The target was shikimate kinase from Bacteroidota.

Target sequence: MRIYVLGYMGSGKTTQGQKLAKKLGLDFYDLDALIEDAAGMKVAEIFAEKGEQHFRELEADVLRGTVLFPDAVIACGGGTPCYYNNMQWMNNRGATVWFHLPPEIIAGRIKKKKAKRPLIAHLPDEEILPFIREKLQERSYFYGKAQFHFDLSEMSVKEIAAGLCEAIPQLR

Starting binder sequence: GQEELEKLAKKIQKRKDEAQDEKEMKMDLYFDLLEEIAKKGGDPKLDKSVKEAYKAFSKEIDPLLEKLQEELEEVEALM

Predicted starting complex, target first:
């Protein structure tokens, strides 16, 4: 059983996805790590040096290669669902799970360490929440097409794993 | 003792999880910045904020994760 985990920043997709995989007895893969293996470069370097179109093409190719992992949780990048019909492809090849958080919680986490984040260090605090809301609104069109939605402010990974086991007979 | 090693491993794992969550947040912010620059017709290779963000990965968060992984392996080898 393949389970694709999606979410915007601050959702903890990788750490929560690893915990989910352990509770379900599945392998775990991080799509960004798979992209890095395929390219021989860090994902930040790929995007900066080769450009967005190249990165998204490589991301889509590596994503489709995940058919080689039949029993796994795969954590996707925040932008992965938004390109090249990736969301539809994942829905046709496995279960899709949106780990979401309220934008207020995400903004609060960003504000706590703002000075350590050069990309937003100069952004006024009052502009952080609107920025997060705008980006999440743009991406939630795609995230909303996930088969399963879980709010991480209300549910533990243990509860999510139990819900998936009840809904997906192959996990029993 | 063995109990003390287990407590230390859990502490290191918690720090590693926190660093991994921070990396995820920084990466998503990085991609959002690159997308905004491209929308405005800019070149990310020339943008100072992109260069500074890339240095934060290579000089700070990635070395921290490597160090924590090594510390965890050393503790687990004694268990």
């Amino acid at each position: 059983m393949r389970i694709y985990v999606l979410g915007y920043m601050g959702s903890g997709k990788t750490t929560q996805g690893q915990k989910l995989a352990k509770k379900l007895g599945l392998d775990f893969y991080d799509l960004d790590a798979l992209i890095e293996d395929a390219a021989g470069m860090k994902v930040a370097e790929i995007f900066a040096e080769k450009g967005e179109q190249h990165f998204r093409e490589l991301e889509a190719d590596v994503l489709r290669g995940t058919v080689l992992f039949p029993d796994a949780v795969i954590a996707c990048g925040g932008g992965t669902p938004c390109y090249y019909n990736n969301m539809q492809w994942m829905n046709n090849r496995g279960a899709t799970v949106w780990f979401h958080l309220p934008p207020e919680i995400i903004a609060g986490r960003i504000k706590k360490k703002k000075a350590k984040r050069p990309l937003i260090a100069h952004l006024p605090d009052e502009e952080i929440l609107p920025f997060i809301r705008e980006k999440l609104q743009e991406r939630s069109y795609f995230y909303g097409k996930a088969q399963f939605h879980f709010d991480l402010s209300e549910m533990s990974v243990k509860e999510i794993a139990a819900g998936l086991c009840e809904a997906i007979p192959q996990l029993r | 003792g063995q109990e003390e090693l287990e407590k230390l491993a859990k502490k290191i794992q918690k720090r590693k999880d926190e660093a991994q969550d921070e990396k995820e947040m920084k990466m998503d912010l990085y991609f959002d910045l690159l997308e905004e620059i491209a929308k405005k017709g800019g070149d990310p290779k020339l943008d100072k904020s992109v260069k500074e963000a890339y240095k934060a990965f290579s000089k700070e968060i990635d070395p921290l994760l490597e160090k924590l992984q090594e510390e965890l392996e050393e503790v687990e080898a004694l268990m």

All structures and effects on binding here were a prediction model's best guesses, not measurements.

## Design 1: position 20

The first edit was Q to I at binder position 20, where the glutamine lay against the target's T14 and T15. After this edit, the predicted affinity was about the same, and the starting design was kept. Isoleucine touched the same threonines, suggesting that this contact did not need a polar side chain.

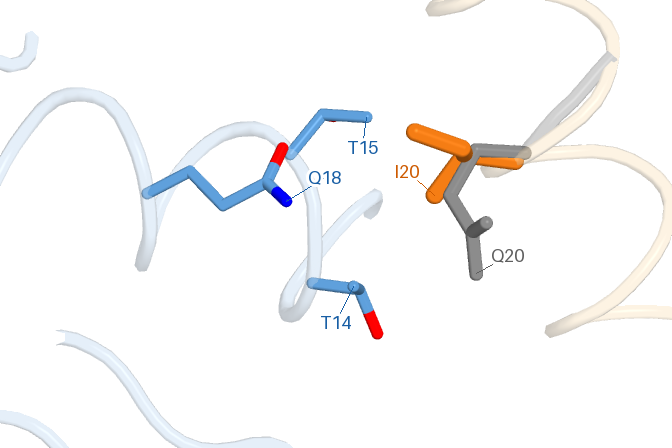
Q to I at position 20 near the target's T14, T15 and Q18, with the old side chain gray, the new one orange and target residues blue. Here and below, any dashes link polar atoms that lie close in one sampled model; the description keeps to bonds found in a majority of the models.

## Design 2: positions 31, 50 and 57

The edits were F to Y at position 31, V to F at 50 and F to I at 57. F31 had nestled among the target's V43, F47 and F55, V50 had grazed A48, and F57 had touched A44. Put simply, the edits were predicted to make the binder stick far less tightly. No reliable bound arrangement emerged. A hydroxyl may have suited the oily patch around position 31 poorly, but any of the edits could have been responsible.

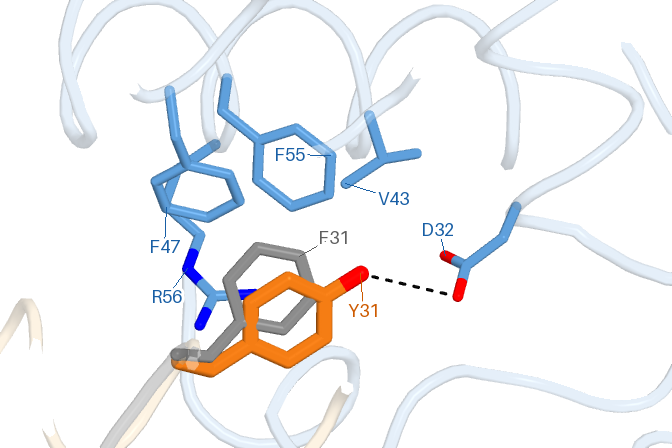
F to Y at position 31, with the target's V43, F47 and F55.

## Design 3: positions 28 and 52

This design changed D to P at position 28 and E to K at 52. D28 had touched the target's M9, hydrogen-bonded to its backbone and formed a salt bridge with K13, while the binder's E52 had only brushed P118. Predicted binding stayed roughly put, and neither edit was kept. Proline retained only the M9 packing, and lysine found no lasting partner. The binder shifted, and new contacts with the target's F131 and L119 may have offset the losses.

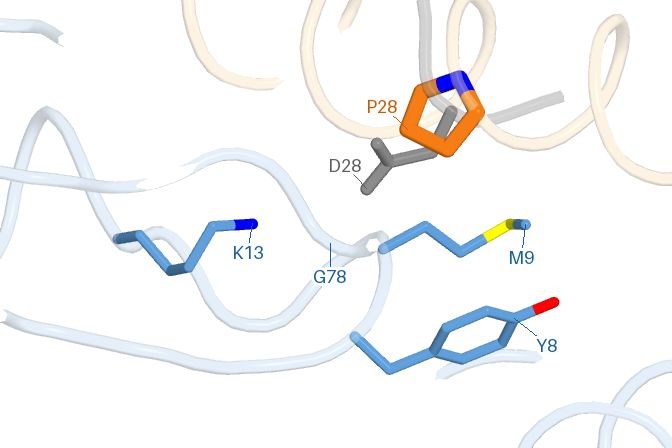
D to P at position 28, with the target's M9 and K13.

## Design 4: position 45

The edit was K to M at position 45, in the binder's second helix. The lysine had rested on the target's A48 and E49, hydrogen-bonding to the latter's backbone. Predicted binding afterward was about the same, so the starting design stayed. Methionine kept the packing without the hydrogen bond, which apparently mattered little.

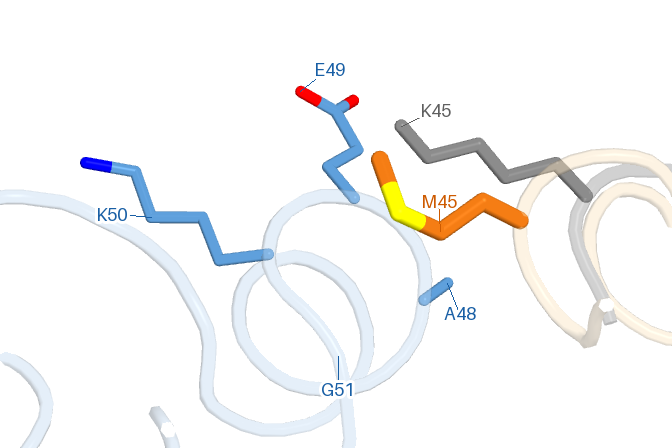
K to M at position 45, with the target's A48 and E49.

## Design 5: positions 21, 32 and 50

Here the edits were D to E at position 21, D to N at 32 and V to Y at 50. D21 had hydrogen-bonded to the target's T15, and V50 had skimmed A48. The binder's D32 had hydrogen-bonded to Y8, touched F131 and K135, and paired with R139. After these edits, the predicted affinity was far lower, and the model could not place the binder with confidence. Losing the charge facing R139 was one plausible cause; another was a bulky ring at position 50, as in design 2.

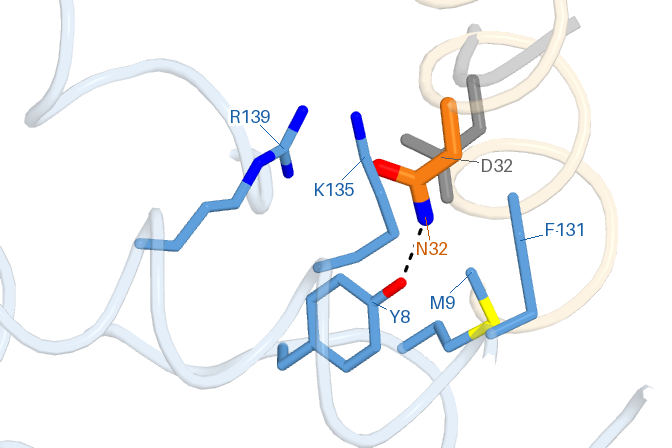
D to N at position 32, with the target's Y8, F131, K135 and R139.

## Design 6: position 27

The edit was M to Q at position 27, where methionine had leaned on the target's A44. Put simply, it was predicted to make the binder stick much more tightly, and this became the best design so far. Glutamine hydrogen-bonded to the target's D32 and touched V43. Its amide could donate a hydrogen bond to that carboxylate, as methionine could not, which likely explained the gain.

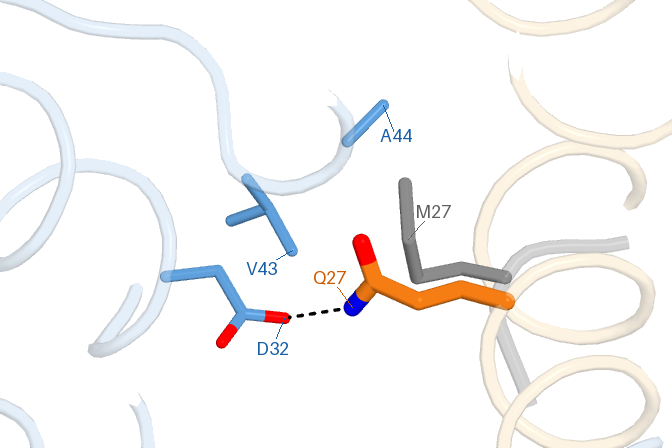
M to Q at position 27, with the target's D32, V43 and A44.

## Design 7: position 20

Next came Q to R at position 20, replacing the glutamine beside the target's T14 and T15. Predicted binding hardly moved, and design 6 remained the best so far. Arginine kept T14, let go of T15 and hydrogen-bonded to the target's Q18. The position seemed to tolerate quite different side chains.

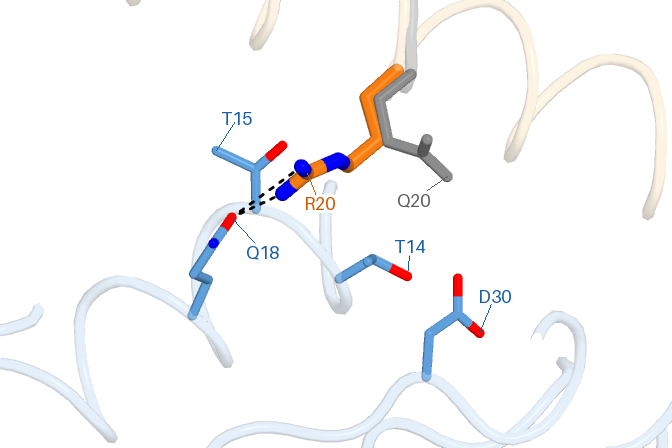
Q to R at position 20, with the target's T14, T15 and Q18.

## Design 8: positions 18 and 29

The edits were E to P at position 18, which had no lasting target contact, and L to E at 29, which had touched the target's M9 and I120. Binding after the pair was predicted to be far weaker. E29 touched M9 and L119 and formed a salt bridge with R117, while P18 found no partner. Placing a charge among oily residues may have cost more than the bridge repaid, or proline may have disrupted the helix.

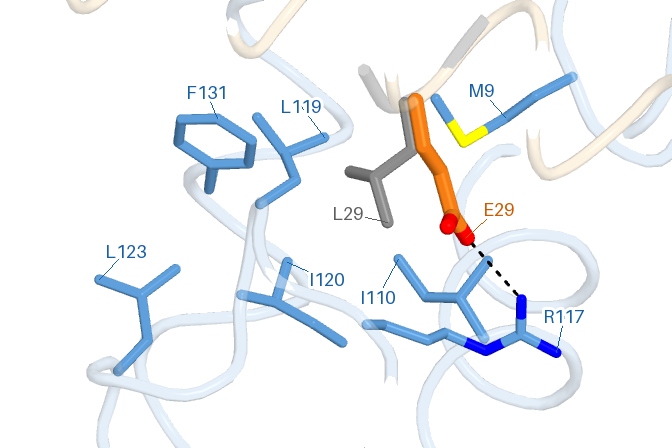
L to E at position 29, with the target's M9, R117, L119 and I120.

## Design 9: positions 26 and 60

This design changed K to P at position 26 and E to M at 60. K26 had lain against the target's L119 and similarly charged R117, while E60 had no steady partner. After these edits, the predicted affinity was lower. Proline only grazed L119, and methionine made no lasting contact. Lost packing or a strained helix could have outweighed relief from the charge repulsion.

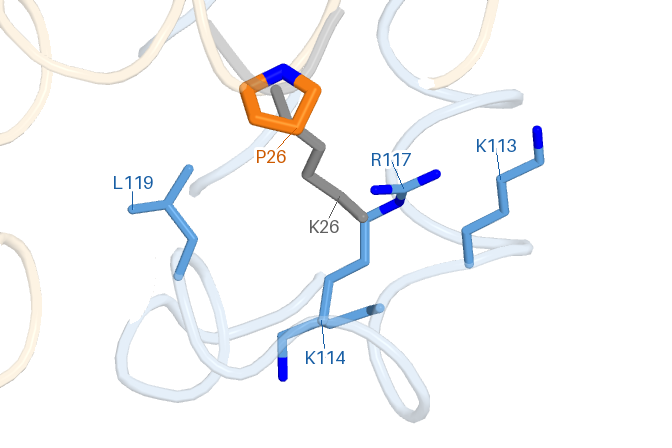
K to P at position 26, with the target's R117 and L119.

## Design 10: positions 20 and 35

The edits were Q to I at position 20 and E to T at 35. Q20 had touched the target's T14 and T15, while E35 had paired with K135 but sat near the negative E138. Put simply, the pair was predicted to make the binder stick more tightly, giving a new best design so far. Isoleucine kept both threonine contacts, and T35 hydrogen-bonded to the target's E52. A neutral hydroxyl plausibly suited these acidic surroundings. The isoleucine had changed little in design 1, which hinted at position 35, though that edit was never tested alone.

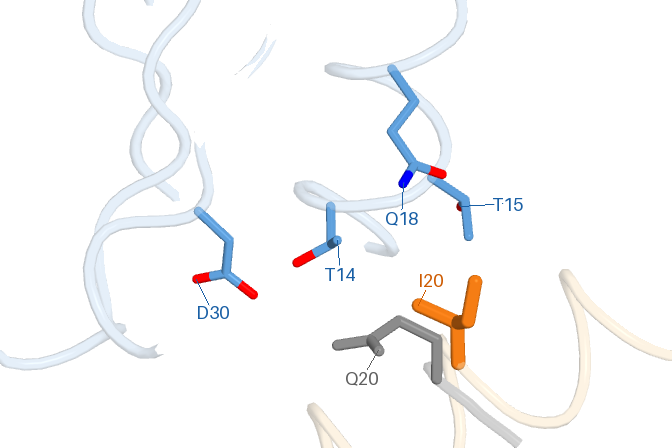
Q to I at position 20, with the target's T14 and T15.

## Design 11: positions 28 and 32

Here the edits were D to E at position 28 and D to F at 32. D28 had touched the target's M9 and paired with K13; the binder's D32 had engaged Y8, F131 and R139. Predicted binding went down sharply, with no dependable placement of the binder. As in design 5, position 32 had lost the charge that paired with R139, a suggestive pattern but not an isolated cause.

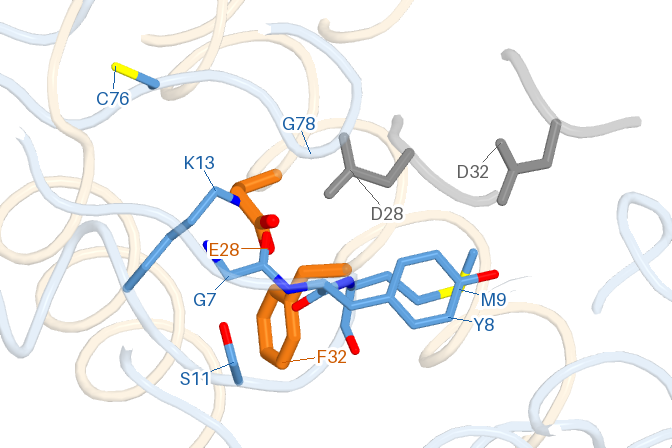
D to E at position 28 and D to F at 32, laid onto the earlier design's pose near the target's Y8, M9 and K13.

## Design 12: position 30

The edit was Y to L at position 30, where tyrosine had rested on the target's A44. Binding after this edit was predicted to be far weaker. Leucine made no steady contact and the binder shifted, with M25, K26 and Q27 losing their packing on the target's M9, L119 and V43, respectively. The large ring had probably helped seat the whole helix.

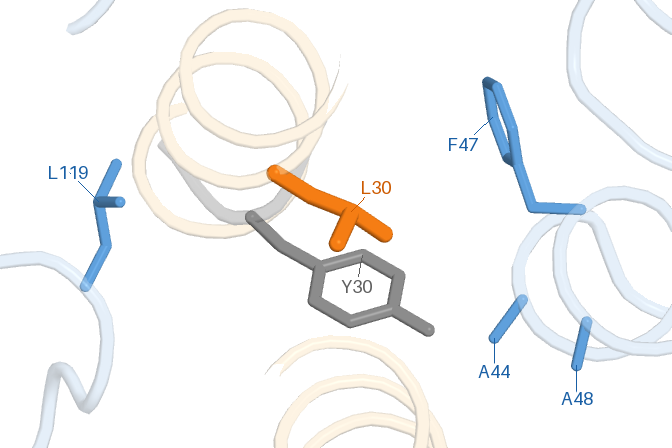
Y to L at position 30, with the target's A44, F47 and L119.

## Design 13: positions 18, 22 and 34

The edits were E to D at position 18, E to K at 22 and L to P at 34. E18 had no regular partner, E22 had touched the target's K113, and L34 had lain on F47. After these edits, the predicted affinity was far lower. None of the new residues held a contact. Lysine may have been repelled by the target's K113 and R117, and proline may have bent the helix.

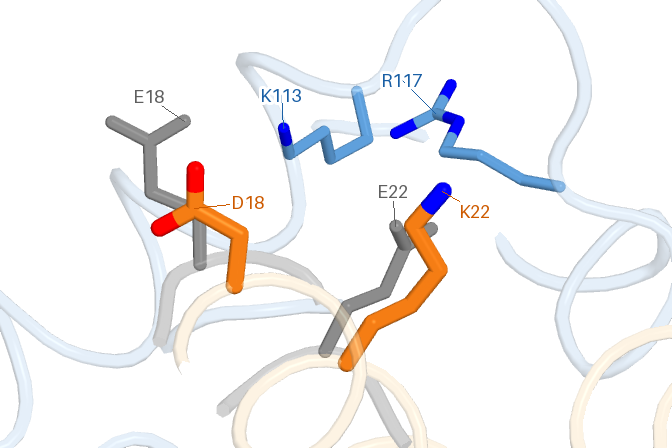
E to K at position 22 and E to D at 18, with the target's K113 and R117.

## Design 14: positions 17, 22 and 24

This design changed D to Q at position 17, E to R at 22 and E to A at 24. D17 had touched the target's T15, and E22 its K113. E24 had paired with K13 and hydrogen-bonded to the backbone of G12, K13 and T14. Put simply, the binder was predicted to stick far less tightly. Q17 kept T15, but R22 sat near the positive R117, and A24 merely brushed T14. Both the repulsion and the lost hydrogen bonds could have contributed.

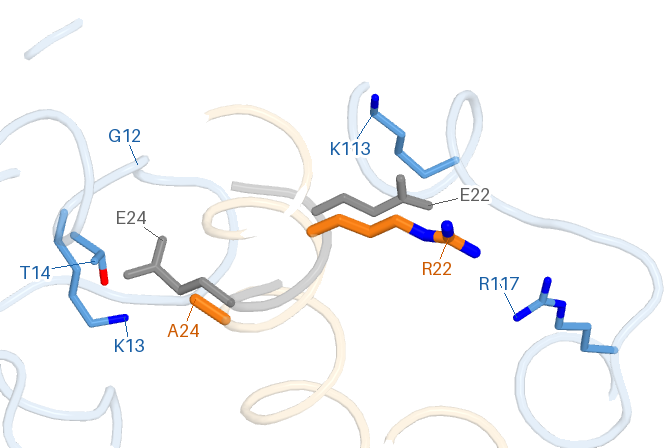
E to A at position 24 and E to R at 22, with the target's G12, K13, T14 and R117.

## Design 15: positions 26, 28 and 36

The edits were K to M at position 26, D to E at 28 and E to D at 36. K26 had touched the target's L119, and D28 its M9 and K13. E36 had lain on F131 and paired with K135, close to the negative E138. Predicted binding went up, making this the best design so far.

M26 spread across the target's R117, L119 and I120 without bringing a positive charge. The longer E28 kept the K13 salt bridge and reached the backbone of M9 and G78, while D36 held K135 without crowding E138. Any of these could have helped. Glutamate's fit here also pointed toward position 32 as the trouble in design 11.

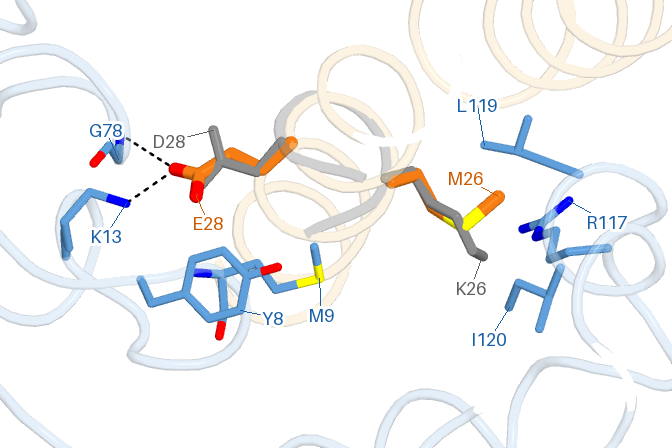
D to E at position 28 and K to M at 26, with the target's M9, K13, G78, R117, L119 and I120.

## Design 16: position 29

The edit was L to M at position 29, where leucine had sat among the target's M9, L119, I120 and F131. Predicted binding afterward was about the same, so leucine stayed. Methionine traded I120 for I110 and L123, suggesting that either oily side chain could fill this space.

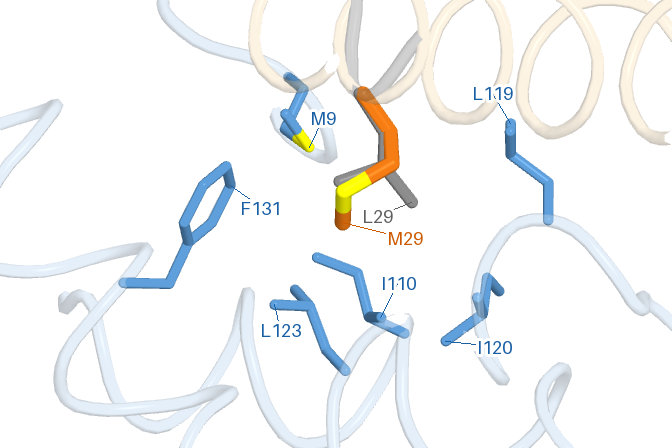
L to M at position 29, with the target's M9, I110, L119, I120, L123 and F131.

## Design 17: positions 17, 28 and 34

The edits were D to Q at position 17, E to S at 28 and L to F at 34. D17 had touched the target's T15, E28 had bonded to M9, G78 and K13, and L34 had rested on F47 and A48. After these edits, the predicted affinity was lower. Q17 and F34 kept their partners, but serine retained only the M9 packing. Its lost polar bonds may have mattered, though design 3 had tolerated a similar loss. The binder's Y30, F31 and T35 also lost contacts.

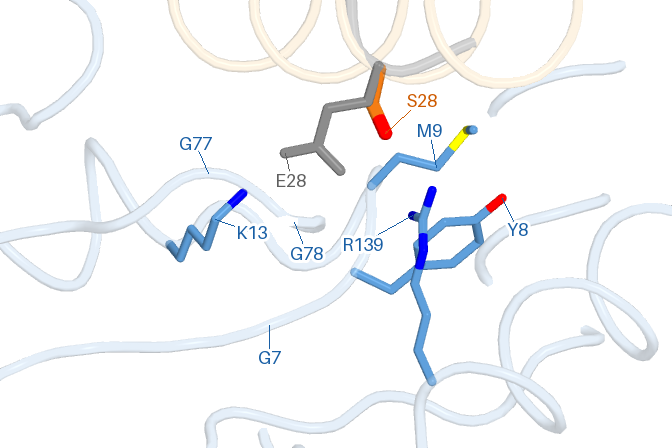
E to S at position 28, with the target's M9, K13 and G78.

## What the target wanted

Design 15 was the best overall, with far stronger predicted binding than the start. It carried Q to I at position 20, K to M at 26, M to Q at 27, D to E at 28, E to T at 35 and E to D at 36.

Final binder sequence: GQEELEKLAKKIQKRKDEAIDEKEMMQELYFDLLTDIAKKGGDPKLDKSVKEAYKAFSKEIDPLLEKLQEELEEVEALM

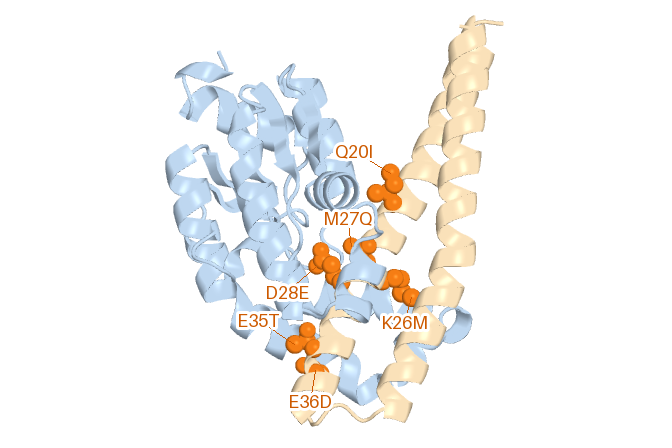
The final complex, with the target pale blue, the binder pale orange and the changed side chains as orange spheres.

The binder's first helix carried most of the interface. Single edits gave the clearest lessons: the predictions favored glutamine at 27, bonding to the target's D32, and tyrosine over leucine at 30. Positions 20 and 45 were tolerant, and 29 accepted leucine or methionine.

Less certainly, the predictions favored acids at 24 and 28 for the target's K13 and nearby backbone, at 22 for K113 and R117, at 32 for R139 and at 36 for K135. They favored oily side chains at 26 and 29 against L119 and I120, and at 31 and 34 against F47, with a small neutral polar one at 35.

Judging from combined edits, the predictions argued against positive charge at 22, negative charge at 29, losing the acids at 24 or 32, aromatic rings at 50, and proline at 18, 26 or 34.